# Antibody mutations against an SMP-30/Gluconolactonase/LRE-like protein

The binder covers a strand running from A33 to E41, a loop around W20 and the N-terminal residues of its target, an SMP-30/Gluconolactonase/LRE-like region domain-containing protein from a Phycisphaerales bacterium.

Target sequence: MHDLDFARADPDGTLWLTAWNGLVALREGAQGAWKIDRTIEVDTPARVTRLLGETASAWYLACDPSVVVRAEKR

Starting antibody Fv: VH: EVQLVQSGAEVKKPGESLKISCQAFGYTFTDYIIEWIRQMPGQGLEWIGLIFPGRSKKNYNENFKGQATLSADKSSSTAYLQWSSLKASDTAMYFCARNSFQKSSFLTFDYWGQGTMVTVSS VL: DVVMTQTPLSLPVTPGEPASISCTSGQSVVDSQGDTWLHWYLQKPGQSPKLLIYKASNRASGVPDRFSGSGSGTDFTLKISRVEAEDVGVYFCSQVLYLQRTFGQGTKLEIK

Structure prediction before any mutation:
Amino acid sequence: MHDLDFARADPDGTLWLTAWNGLVALREGAQGAWKIDRTIEVDTPARVTRLLGETASAWYLACDPSVVVRAEKR
Amino acid sequence: EVQLVQSGAEVKKPGESLKISCQAFGYTFTDYIIEWIRQMPGQGLEWIGLIFPGRSKKNYNENFKGQATLSADKSSSTAYLQWSSLKASDTAMYFCARNSFQKSSFLTFDYWGQGTMVTVSS
Amino acid sequence: DVVMTQTPLSLPVTPGEPASISCTSGQSVVDSQGDTWLHWYLQKPGQSPKLLIYKASNRASGVPDRFSGSGSGTDFTLKISRVEAEDVGVYFCSQVLYLQRTFGQGTKLEIK
């Protein structure tokens, strides 16, 4: 996993990556192979660049050039 | 129209190196992942690795680390696959493909280059 | 690596008859939210592969409704209700749940 840039690493072992249209959560699966755990998709005309934070109900994402997008948790 | 245009066929000898280009048209190059896949004669497909030009990030198939190198030139919207010290068993059709994840969250190879045939023989 | 196993490897079909292709993954290709990361591609003679079915059951744009995908967990099926001459080619299943992408061996569909 050295070649990937992670937005956040959670204590439960989940690694979060920013994708153009949201977030991808990765977890270690069978035999140590990394896999998609889940994805968070946002409807945005702009690239997601950073995970800013979260609440119980939502993710807050930075998008180019200077837009913050709120994505509801599912 | 989205299009990936690859460099032409190559004939190589064992021990030589390879550099294949994949030029992207019809979309913003830095918004999408480019993945490389090869197809050996009469055999299925093998994933080589991926590059995300917009973030300068790469990930490789473990079997090809040390042999394959991925790079991109943002100014020409071109991705490159380099392969060191070719063997006869590296004879294959090499494809670049766009990963749709960045726009559609499907992680599909939605557009493929035409392929570059590489023949390695003594 | 997640091994993807296709059967049959060769599939001769009479035009107008149905065809069925199986793909079995060595591990589940379903994520924690129930999304299935299994896709089907068709490589027609002399062409690059093209997306046919995504996430097990969704037809890609422009794909006729005679193509359908089904399955869950580790067992997946691609069906063609009435094979036409233009359906000739090699069909591949692919998983992208794992970062190490893998493909089935391919099923060559031919007209007999």

Binder residues are labelled HC (heavy chain) or LC (light chain), and unlabelled residues are the target's. Numbering is sequential along each chain. All structures and outcomes are computed, and none has been confirmed by experiment.

## 1. HC D31S/LC Y98V

HC D31 rests against W20, and LC Y98 lies over A33 and K35. With serine and valine in their places, predicted affinity falls, and the start remains the running best. The serine still meets W20, but the valine only grazes A33, W34 and K35. Losing the aromatic ring may be the cost, though neither mutation is isolated.

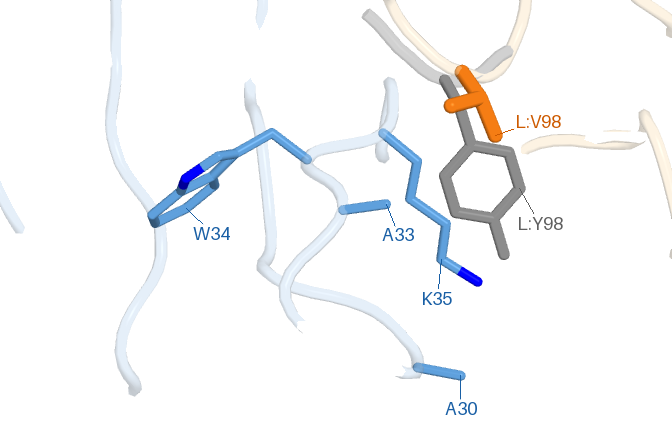
LC Y98V beside A33, W34 and K35, with the old side chain gray, the new one orange and target residues blue. Each close-up shows one of several predicted models, with close polar atoms joined by dashes; only those that persist from model to model count as bonds in the text.

## 2. HC Q102R/K103V

HC Q102 leans on W20 and hydrogen-bonds to its backbone, while HC K103 hardly reaches N21. The pair of mutations is computed to be favorable and is carried forward. HC R102 stays against W20, and HC V103 contacts G22, T39 and E41 while its backbone bonds to N21. HC F101 gains a backbone hydrogen bond with W20, suggesting that the whole loop sits better.

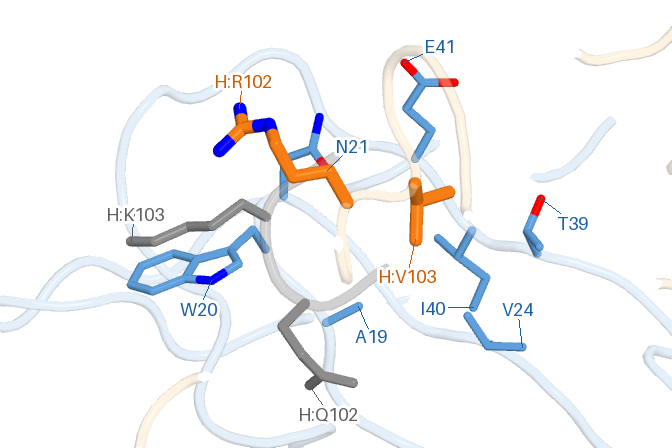
HC Q102R/K103V near W20, N21, T39 and E41, with the old binder laid onto the new pose.

## 3. HC F52D/G54Y/F101I

HC F52 grazes L4, HC G54 has no steady contact, and HC F101 touches A19 and W20. Predicted affinity rises, making this the running best. HC Y54 lies against R47 and T49 and hydrogen-bonds to D64, HC D52 sits at the edge of R47, and HC I101 keeps the backbone bond to W20. An aromatic ring and an acid plausibly suit the positively charged R47, but the credit cannot be divided.

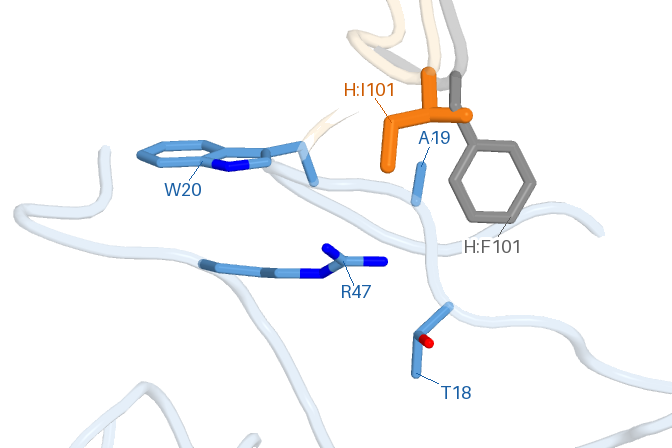
HC F101I beside A19, W20 and R47.

## 4. HC D31G/LC Q33N/LC Y98L

In the running best, HC D31 forms a salt bridge with R47, LC Q33 meets R38 and the T39 backbone, and LC Y98 covers A33 and K35. The design is computed to be unfavorable and is dropped. LC N33 keeps its predecessor's contacts, but LC L98 loses A33. The salt bridge disappears and HC Y54 leaves R47 and D64, so a looser hold around R47 may contribute.

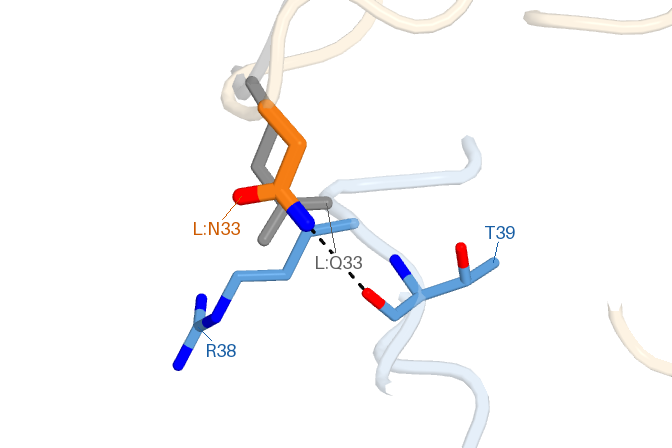
LC Q33N beside R38 and T39.

## 5. HC Y54I/HC I101T/LC L97F

HC Y54 engages R47, T49 and D64, HC I101 rests on W20, and LC L97 sits against K35 and I36. Predicted affinity falls sharply. HC I54 finds no steady partner and HC T101 retains only its backbone bond, whereas LC F97 keeps the leucine's contacts. The heavy-chain losses therefore look the likelier cause.

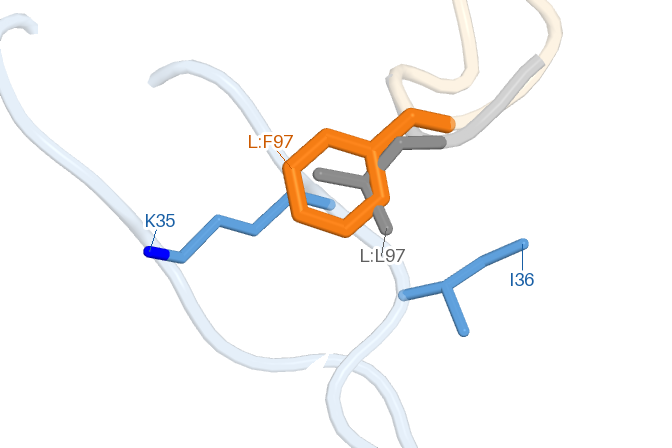
LC L97F next to K35 and I36.

## 6. HC K58T/F109I

HC K58 brushes D3, and HC F109 makes no lasting contact. Predicted affinity is essentially unchanged, so the running best stays. HC T58 skims D3 and L4, and HC I109 remains off the target. Both positions seem peripheral, although some contacts shift elsewhere.

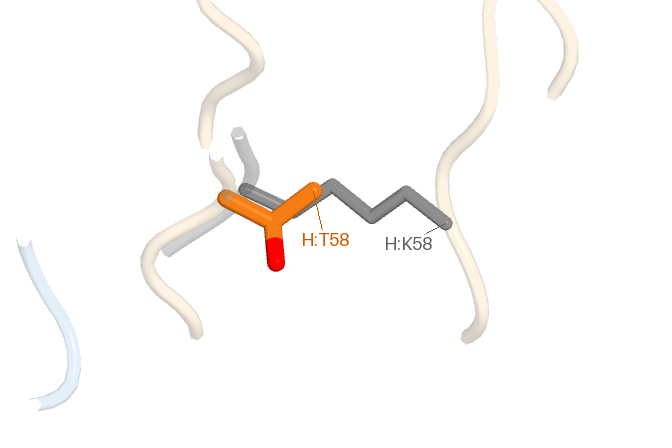
HC K58T, with no target residue close enough to draw.

## 7. LC S32K/V96D/Y98K

LC S32 hydrogen-bonds to both the backbone and side chain of D37, LC V96 grazes I36, and LC Y98 lies over A33 and K35. The combination is computed to be strongly unfavorable. No reliable pose emerges, so contacts cannot explain the result. Crowding at D37 or repulsion between LC K98 and K35 are possibilities.

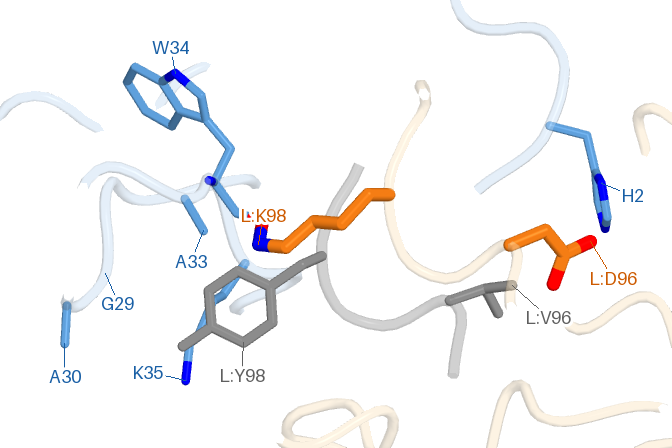
LC V96D/Y98K with A33, W34 and K35.

## 8. LC S32H/Y98T/L99I

LC S32 holds D37, LC Y98 covers A33 and K35, and LC L99 nestles among L4, L26 and W34. Predicted affinity falls steeply. The backbone bonds to D37 and W34 survive, but the histidine lacks the serine's other hydrogen bonds, the threonine loses A33, and the isoleucine loses L4 and L26. Backbone pairing apparently needs well-fitting side chains around it.

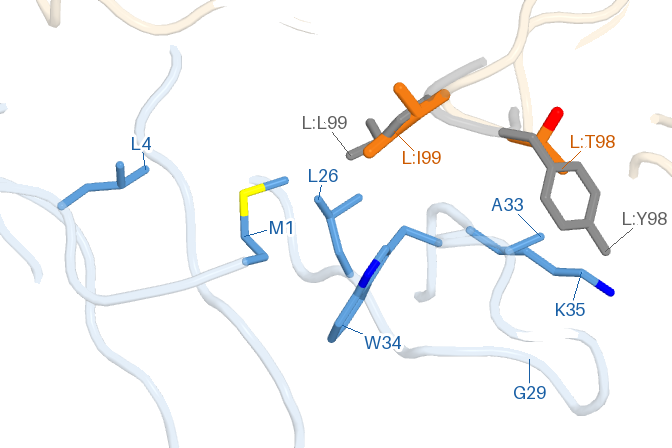
LC Y98T/L99I among L4, L26, A33, W34 and K35.

## 9. HC R102S/LC V96T/LC L97V

HC R102 lies along W20, LC V96 skims I36, and LC L97 contacts K35 and I36. This design is computed to be unfavorable. HC S102 keeps W20 and adds a hydrogen bond to N21, and LC T96 remains marginal. LC V97 still bonds to the I36 backbone but no longer nests against that residue, so valine may be too short.

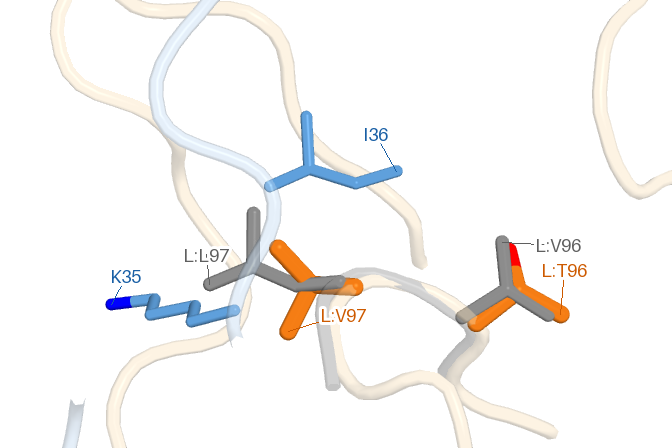
LC V96T/L97V beside K35 and I36.

## 10. LC W37Y/V96S

The framework residue LC W37 touches I36 and T39, while LC V96 only just reaches I36. Predicted affinity holds about level, and neither mutation is kept. LC Y37 retains I36 alone, and LC S96 stays marginal. The HC D31 salt bridge and the HC Y54 bond to D64 lapse, perhaps offset by new contacts from HC I101 to R47 and HC F106 to A19.

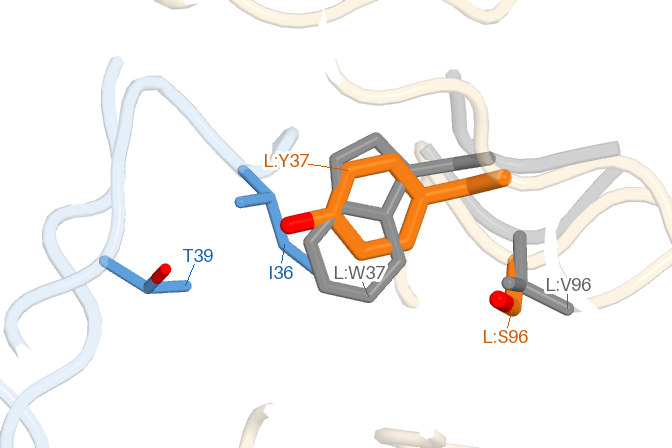
LC W37Y/V96S near I36 and T39.

## 11. LC D31R/Q100L

LC D31 sits against I36 and D37, and LC Q100 has no steady partner. Predicted affinity falls by a wide margin. LC R31 contacts D37 and hydrogen-bonds to T39, while LC L100 stays off the target. Arginine might seem a natural match for the acidic D37, but LC S32 loses its backbone pairing there, suggesting that the long side chain displaces the loop.

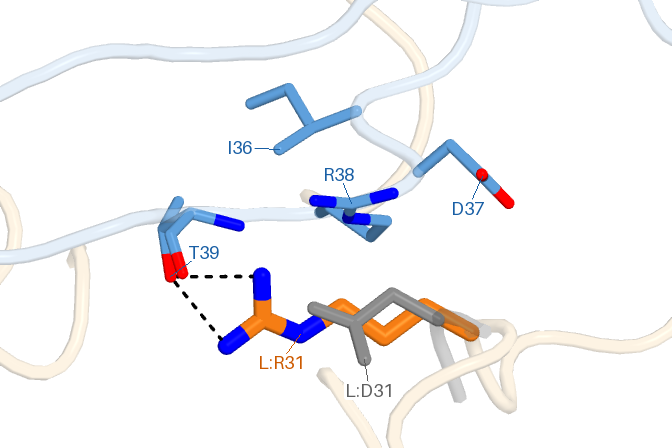
LC D31R alongside I36, D37, R38 and T39.

## 12. HC R102S/HC V103T/LC Q33N

HC R102 rests on W20, HC V103 meets N21, G22 and E41, and LC Q33 engages R38 and the T39 backbone. Together the mutations are computed to be highly unfavorable. HC S102 only grazes W20 and N21, HC T103 trades E41 for T39 and adds a bond to N21, and LC N33 keeps the same partners. Reduced cover of W20 may matter, but the contacts hardly explain so large a drop.

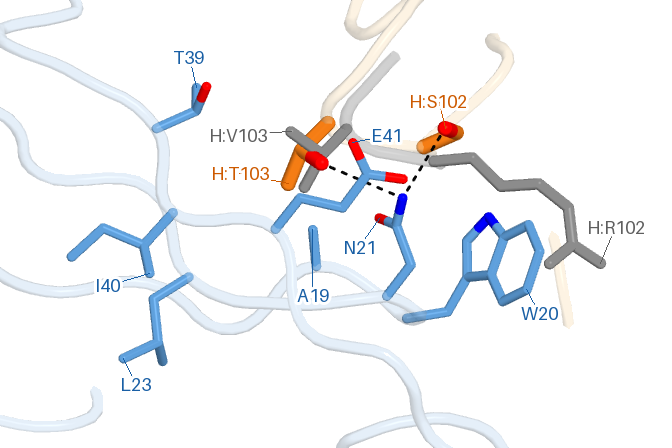
HC R102S/V103T near W20, N21, T39 and E41.

## 13. HC R102K/LC S32V/LC L97Y

HC R102 contacts W20, LC S32 bonds to D37, and LC L97 lies against K35 and I36. Predicted affinity falls greatly, and the complex cannot be modelled with confidence. Valine lacks the serine's hydroxyl and tyrosine is bulkier than leucine, so a disturbed fit along the strand is plausible, though unconfirmed by contacts.

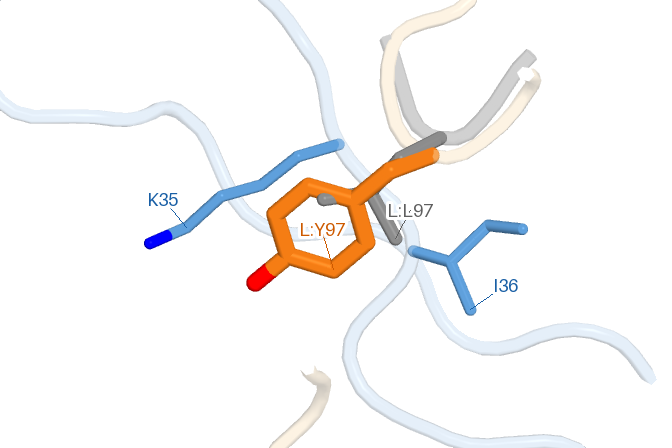
LC L97Y with K35 and I36.

## 14. LC D35N/W37Y

LC D35 brushes T39, and LC W37 touches I36 and T39. The design is computed to be favorable and becomes the running best. LC N35 has no steady contact, and LC Y37 keeps only I36. Elsewhere, LC Q27 reaches A30, LC Q33 gains a bond to T39 and HC R102 meets N21, while the HC D31 salt bridge and the LC S32 bond to the D37 side chain vanish. Since LC W37Y brings no gain alongside LC V96S, removing a negative charge near a strand bearing D37 and E41 may be what helps.

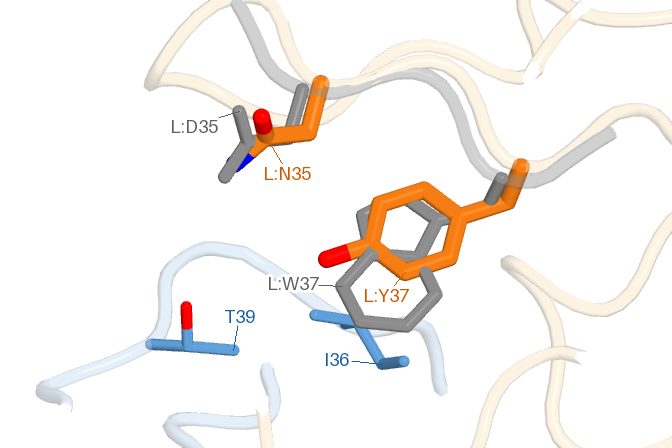
LC D35N/W37Y near I36 and T39.

## 15. HC K58T/HC S100G/LC V29L

HC K58 skims D3, while HC S100 and LC V29 make no steady contact. Predicted affinity falls, and the running best stands. None of the new residues engages the target, and LC D31 loses I36. Direct contacts explain little, but HC K58T is tolerated in design 6, so the other mutations may alter loop shape.

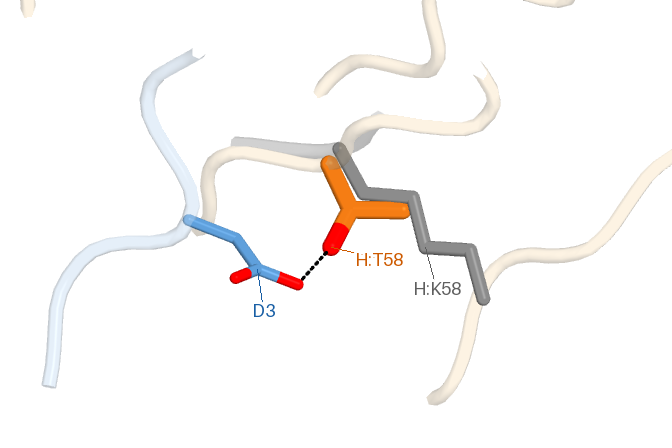
HC K58T near D3.

## The overall best design

Design 14 is the best overall, carrying HC F52D/G54Y/F101I/Q102R/K103V and LC D35N/W37Y. Its predicted affinity is far above that of the start, and its interface is modelled with moderate confidence.

Final sequence: VH: EVQLVQSGAEVKKPGESLKISCQAFGYTFTDYIIEWIRQMPGQGLEWIGLIDPYRSKKNYNENFKGQATLSADKSSSTAYLQWSSLKASDTAMYFCARNSIRVSSFLTFDYWGQGTMVTVSS VL: DVVMTQTPLSLPVTPGEPASISCTSGQSVVDSQGNTYLHWYLQKPGQSPKLLIYKASNRASGVPDRFSGSGSGTDFTLKISRVEAEDVGVYFCSQVLYLQRTFGQGTKLEIK

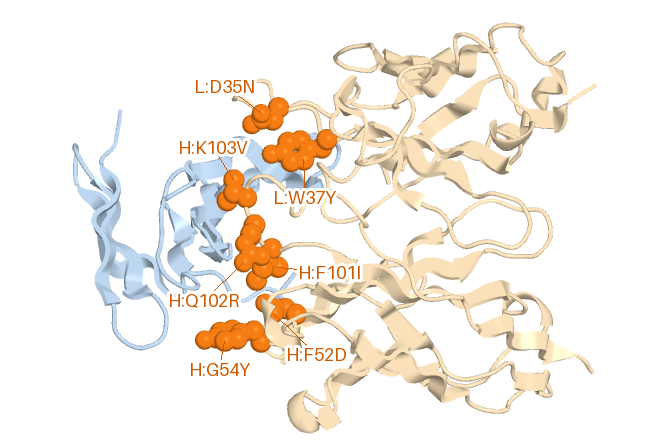
The final complex, with the target pale blue, the binder pale orange and side chains that differ from the start as orange spheres.

## What the predictions favor

Mutations come in groups here, so preferences at single positions are inferences. Along the target's strand, the predictions favor backbone pairing from LC L99, LC L97 and LC S32 to W34, I36 and D37. That pairing fares best with leucines at LC 97 and LC 99, a small serine at LC 32, and a tyrosine at LC 98 over A33 and K35.

Around W20 and N21, they favor hydrophobic HC I101 and HC V103 flanking a long HC R102. Near R47, they favor aromatic HC Y54, which also bonds to D64, and acids at HC 31 and HC 52. A neutral LC N35 paired with LC Y37 suits the edge near T39.

The changes to avoid are larger residues at LC 32, arginine at LC 31, reshaping either leucine, removing the ring at HC 54 or LC 98, and shortening HC R102. An added hydrogen bond does not appear to make up for a poorer fit against the strand or W20.